Engineer: The target is a cupin domain-containing protein from Trebonia sp.: MSGRAVLCDGEGIQSGLSRFTEVTGPVQWTLPGRETFLVLEGAARIEIDDGQVLELTAGDIASLPAGARTTWYLTTPFKEFWVIASAA
The starting binder is a nanobody, numbered sequentially along the chain: QVQLQESGGGSVQAGGSLTLSCAASGYLDENYFMGWFRQAPGKENEGVAAINSGGNLITYADSVKGRFTISRDNAKDTVYLRMNSLKPEDTAIYYCASGRRPFGFDGRWDYWGQGTQVTVSS
Every effect discussed here comes from a structure prediction model's scoring of the interface, and no experiment has confirmed any of it. The first trial is Ile58→Lys/Gly107→Tyr. What do those two binder residues touch in the parent, the best design so far, and how does the pair fare?

Analyst: In the parent, Ile58 in CDR2 pairs backbone to backbone with the target's Thr21 and Glu22, while Gly107 in CDR3 only grazes the target's Arg4. With both substitutions the modelled interface improves, so this design becomes the parent. Lys58 keeps the backbone pairing, and Tyr107 finds no lasting contact. Elsewhere, the binder's Arg108 gains a salt bridge with the target's Asp9, and its Arg101 stops packing on Ile84. Lysine's positive charge probably suits the neighbourhood of the acidic Glu22, but the two substitutions arrive together and the gain can't be divided between them.

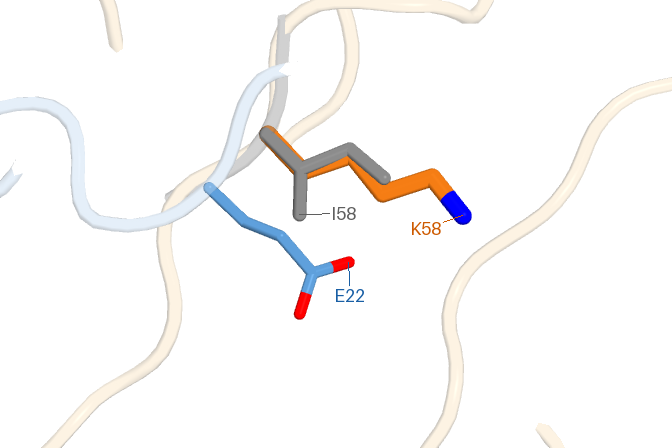
Close-up of Ile58→Lys near the target's Glu22, with the old side chain in gray, the new one in orange and the target in blue. These views use one predicted model apiece and draw its polar contacts as dashes; the discussion ignores those that don't recur across predictions.

Engineer: Arg108 now has a charged partner. What about Arg108→Leu?

Analyst: Arg108, in CDR3, packs on the target's Val6 as well as bridging to Asp9. Removing it leaves the predicted ranking about level, and the parent stays. Leu108 makes only slight contact with Leu7 and Asp9. The salt bridge therefore seems to contribute little, perhaps because such a charge pair is often exposed to water.

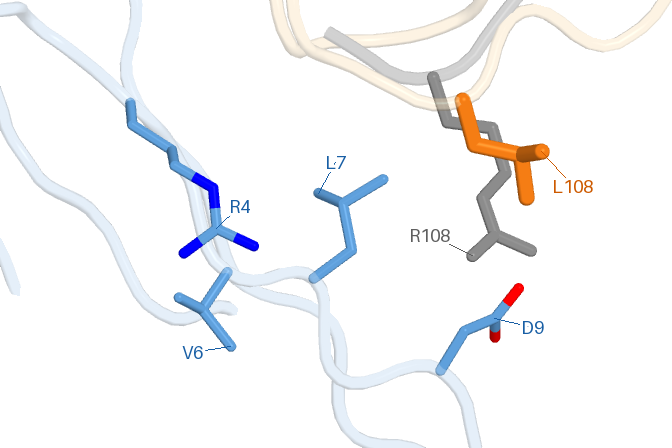
Close-up of Arg108→Leu, with the target's Arg4, Val6, Leu7 and Asp9.

Engineer: The next trial is Asn31→Phe/Lys58→Val. What is at stake?

Analyst: Asn31, in CDR1, packs on the target's Trp29, and Lys58 holds the backbone pairing with Thr21 and Glu22. The double variant ranks far lower, and the parent is retained. The model no longer places the binder reliably, so there are no new contacts to read. Both substitutions swap a polar side chain for a greasy one, which may suit these positions poorly, but the trial can't say which matters more.

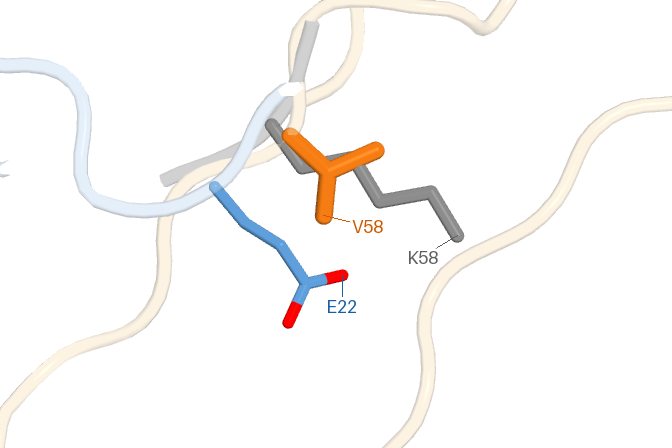
Close-up of Lys58→Val, the variant laid onto the earlier design's pose, beside the target's Glu22.

Engineer: Consider Phe103→Trp, one aromatic for another.

Analyst: Phe103, in CDR3, packs on the target's Phe20, Trp29 and Trp72. The substitution is predicted to bind about equally well, and the parent is unchanged. Trp103 still packs on Phe20 and forms a hydrogen bond to Ser18 through its own backbone. The binder's Pro102 gains packing on Trp82, while the Arg108 salt bridge disappears. Keeping an aromatic ring here probably preserves most of what the position offers.

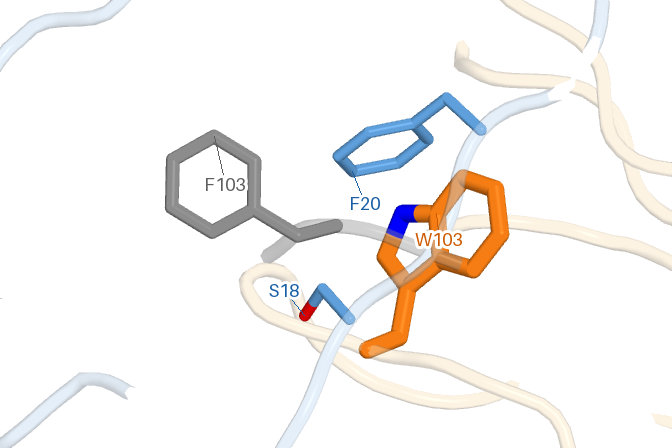
Close-up of Phe103→Trp, the old binder laid onto the new pose, with the target's Ser18 and Phe20.

Engineer: Now Phe105→Leu/Arg108→His, both in CDR3.

Analyst: Phe105 just brushes the target's Arg4, and Arg108 has the Val6 and Asp9 contacts described earlier. The modelled interface holds steady, with no case for replacing the parent. Neither Leu105 nor His108 settles into a lasting contact. Phe105 had little to lose, and position 108 again appears tolerant.

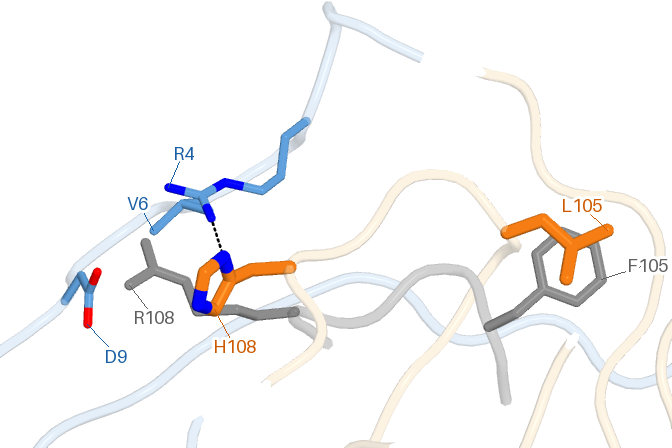
Close-up of Phe105→Leu/Arg108→His, with the target's Arg4, Val6 and Asp9.

Engineer: And Asp106→Leu?

Analyst: Asp106, also in CDR3, lies lightly against the target's Arg4 and Ala5. The variant ranks on a par with the parent, which stays in place. That is notable, because Leu106 packs on Met1, Gly3 and Arg4, and the binder's Glu30 picks up a hydrogen bond to the target's Thr30. The contacts don't explain why these additions bring no predicted gain.

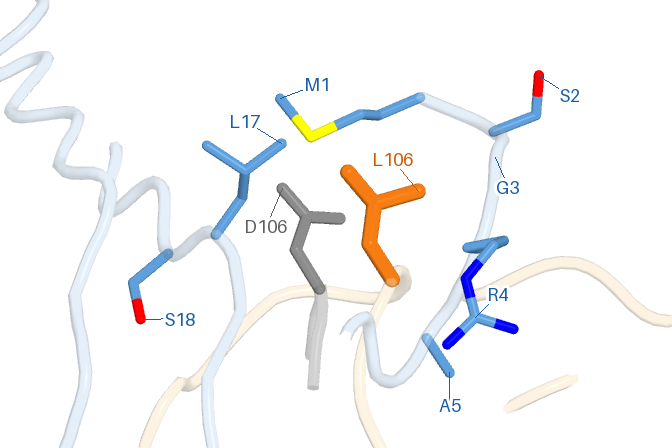
Close-up of Asp106→Leu, with target residues including Met1, Gly3, Arg4 and Ala5.

Engineer: Moving to CDR2, the trial is Leu57→Asn/Arg108→Ala.

Analyst: Leu57 packs on the target's Phe20, Val23 and Val27, a greasy patch, while Arg108 has its usual contacts. The pair is expected to be a much weaker binder, so the parent carries on. The predicted complex loses any trustworthy arrangement. Polar asparagine is a poor match for that patch, which is the likelier cause given how little Arg108→Leu changes, though this trial doesn't isolate it.

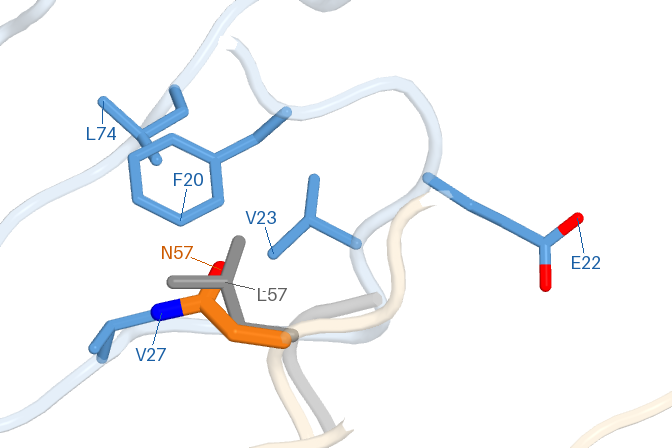
Close-up of Leu57→Asn, the variant laid onto the earlier design's pose, with the target's Phe20, Val23 and Val27.

Engineer: Then a side chain that stays greasy: Leu57→Phe/Asp106→Gly.

Analyst: The same Leu57 packing is in play, together with Asp106's light touch on Arg4 and Ala5. The modelled interface deteriorates severely, and the parent is kept. Again the model can't settle on a binding arrangement. Phenylalanine is hydrophobic but larger than leucine, so size may be the difficulty, with the caveat that Gly106 changes at the same time.

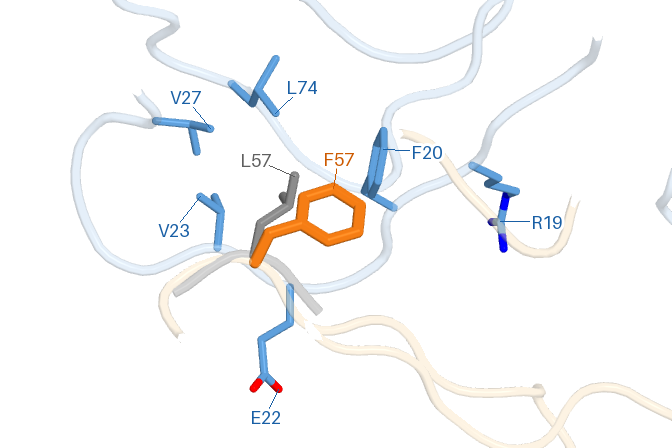
Close-up of Leu57→Phe, the variant laid onto the earlier design's pose, with the target's Phe20, Val23 and Val27.

Engineer: Two tryptophans next: Asn31→Trp/Pro102→Trp.

Analyst: Asn31 packs on the target's Trp29, and Pro102 in CDR3 packs on Trp29 and Ile84. With both replaced, the design drops far down the predicted ranking and the parent remains. No dependable contacts survive to be described. Each tryptophan is much bulkier than the residue it replaces, so crowding is a reasonable guess, but blame can't be assigned to either one.

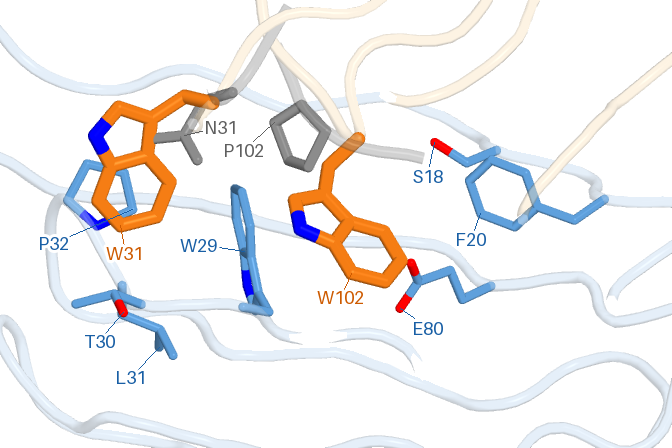
Close-up of Asn31→Trp/Pro102→Trp, with target residues including Trp29, Thr30 and Pro32.

Engineer: Asp106→Leu returns, now with Phe33→Met.

Analyst: Phe33, in CDR1, packs on the target's Phe20, and Asp106 is still only a light contact. This version is predicted to bind worse, and the parent stands. Met33 does keep its packing on Phe20, while Leu106 now merely skims Leu7 and Leu17. Since Asp106→Leu alone leaves the ranking level, suspicion falls on position 33, where methionine lacks the aromatic ring that can stack with Phe20.

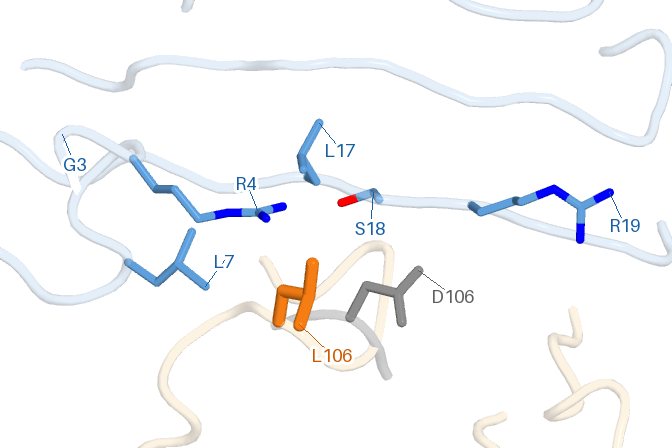
Close-up of Asp106→Leu, with target residues including Arg4, Leu7 and Leu17.

Engineer: Leu57→Phe also appears with a different partner, Tyr107→Phe.

Analyst: Leu57 has its packing on Phe20, Val23 and Val27, whereas Tyr107 has no lasting contact in the parent. The pair ranks far lower, leaving the parent as it was. The binding arrangement is once more unresolved. Phe57 now has two poor outcomes with two different partners, which strengthens the inference that a larger ring doesn't suit the position, without proving it.

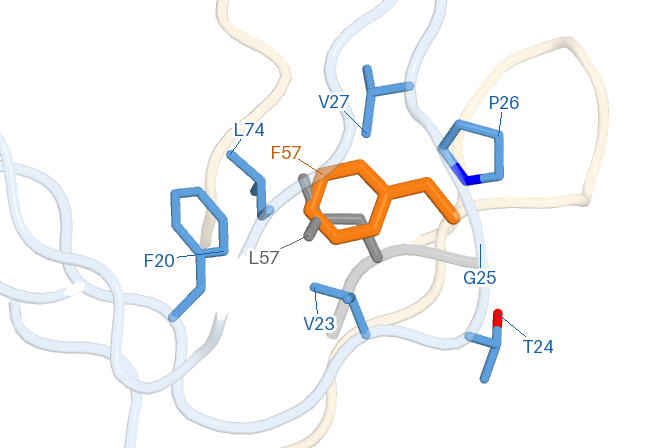
Close-up of Leu57→Phe, with target residues including Phe20, Val23, Pro26 and Val27.

Engineer: What about a single substitution beside it, Thr59→Lys?

Analyst: The side chain of Thr59, in CDR2, hydrogen-bonds to the backbone of the target's Arg19. Replacing it makes for a much weaker expected binder, and the parent holds. The model gives no reliable placement for Lys59. Lysine is longer than threonine and positively charged, and a second positive charge close to Arg19 is probably unwelcome.

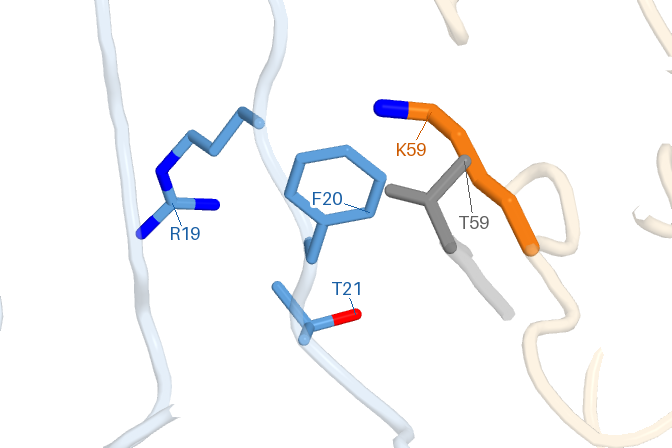
Close-up of Thr59→Lys, with the target's Arg19, Phe20 and Thr21.

Engineer: The same position changes again in Thr59→Ile/Phe103→Leu.

Analyst: Thr59 offers that hydrogen bond to Arg19, and Phe103 packs on Phe20, Trp29 and Trp72. Together the changes cause a large predicted loss, and the parent is not displaced. No firm contacts remain. Isoleucine's side chain can't hydrogen-bond and leucine has no aromatic ring, so either change could hurt; the trial doesn't separate them.

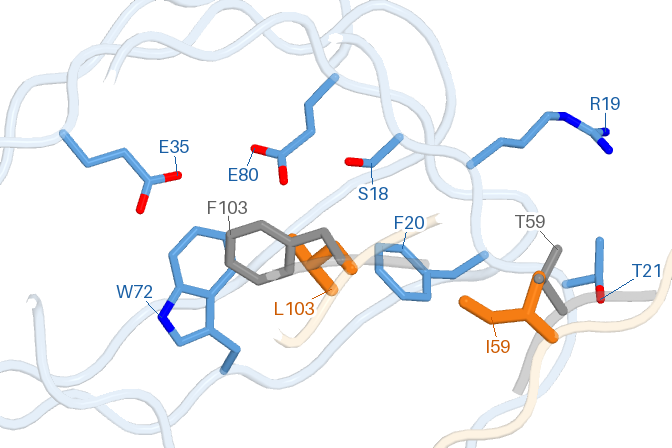
Close-up of Thr59→Ile/Phe103→Leu, with target residues including Ser18, Arg19, Phe20 and Trp72.

Engineer: Lys58→Pro tests position 58 alone. What does it show?

Analyst: Lys58 pairs through its backbone with the target's Thr21 and Glu22. With proline there, the modelled interface collapses, and the parent continues. Pro58 has no settled position against the target. Proline's ring stiffens the backbone and removes a hydrogen other residues can use in hydrogen bonds, which likely spoils this pairing.

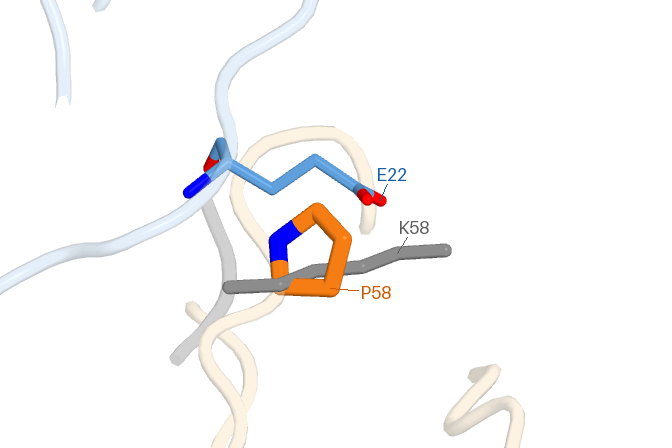
Close-up of Lys58→Pro, the variant laid onto the earlier design's pose, beside the target's Glu22.

Engineer: And restoring the original residue, as Lys58→Ile/Arg108→Gly?

Analyst: Lys58 has the same backbone pairing, and Arg108 its contacts with Val6 and Asp9. The double variant ranks lower, so the parent is untouched. Ile58 keeps the backbone hydrogen bonds, Gly108 has no lasting contact, and Tyr107 gains packing on the target's Ala5. With the pairing intact, the loss of lysine's charge near Glu22 is a plausible cause, though Gly108 may contribute.

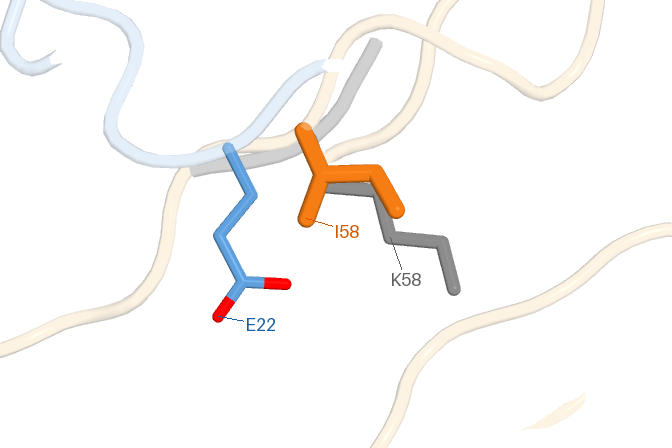
Close-up of Lys58→Ile beside the target's Glu22.

Engineer: Position 57 comes up by itself in Leu57→His.

Analyst: Leu57 is still packed on Phe20, Val23 and Val27. This lone substitution is predicted to bind far worse, and the parent survives. The model finds no convincing arrangement for the variant. Here the effect does belong to position 57: histidine is more polar than leucine and probably sits badly against a greasy patch.

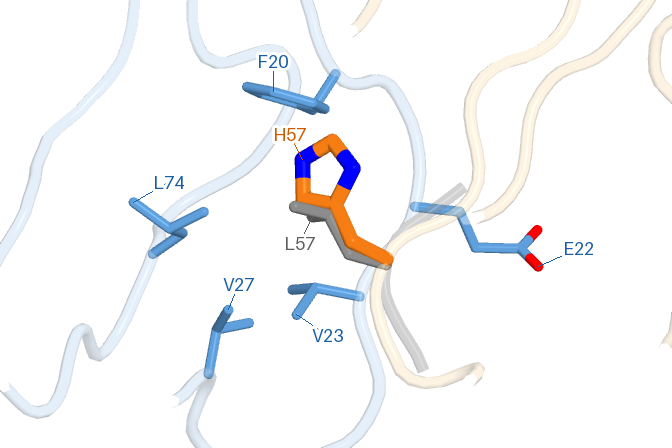
Close-up of Leu57→His, with the target's Phe20, Val23 and Val27.

Engineer: Next is Arg101→Tyr, in CDR3.

Analyst: Arg101 hydrogen-bonds to the target's Gln14 and packs on Trp82. The modelled interface improves, and this design becomes the parent. Tyr101 packs on Gln14, Pro32, Trp82 and Ile84, and the binder's Pro102 also packs on Trp82. An aromatic ring likely suits this largely nonpolar surface better than a charged chain does.

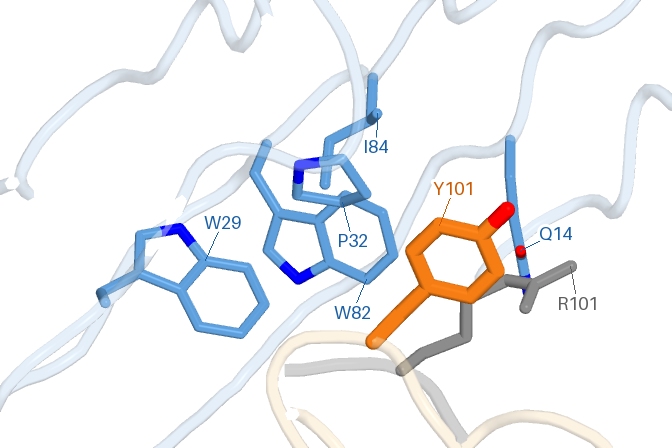
Close-up of Arg101→Tyr, with the target's Gln14, Trp29, Pro32, Trp82 and Ile84.

Engineer: Which design is the overall best, then?

Analyst: This last parent, which carries Ile58→Lys, Gly107→Tyr and Arg101→Tyr. It ranks far higher than the starting design, and the model is moderately confident in its interface.
The final sequence: QVQLQESGGGSVQAGGSLTLSCAASGYLDENYFMGWFRQAPGKENEGVAAINSGGNLKTYADSVKGRFTISRDNAKDTVYLRMNSLKPEDTAIYYCASGRYPFGFDYRWDYWGQGTQVTVSS

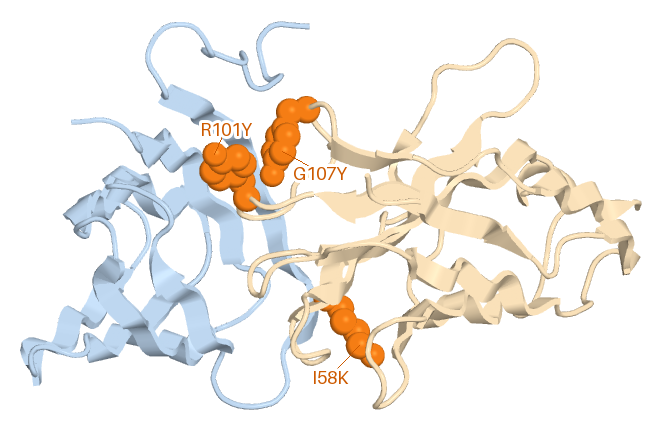
The whole final complex, target in pale blue and binder in pale orange, with the side chains that differ from the start as orange spheres.

Engineer: What does this target want from a binder?

Analyst: The predictions favor a CDR2 strand that pairs with the target's edge at Thr21 to Thr24. Position 57 needs leucine, against Phe20, Val23 and Val27; histidine alone is costly, and asparagine and phenylalanine fail in pairs. Position 58 needs a free backbone, so avoid proline; lysine looks better than isoleucine, though only paired trials compare them. Position 59 favors a small side chain that can hydrogen-bond to Arg19's backbone, and lysine is a poor replacement.

In CDR3, position 101 favors tyrosine against Pro32, Trp82 and Ile84. Position 103 accepts phenylalanine or tryptophan, while leucine is doubtful. In CDR1, phenylalanine at 33 appears preferable to methionine, and asparagine at 31 is best left alone, since both aromatic replacements fail, though always in company. Positions 106 and 108 look forgiving: leucine at either leaves the ranking level, so added contacts or a salt bridge there promise little.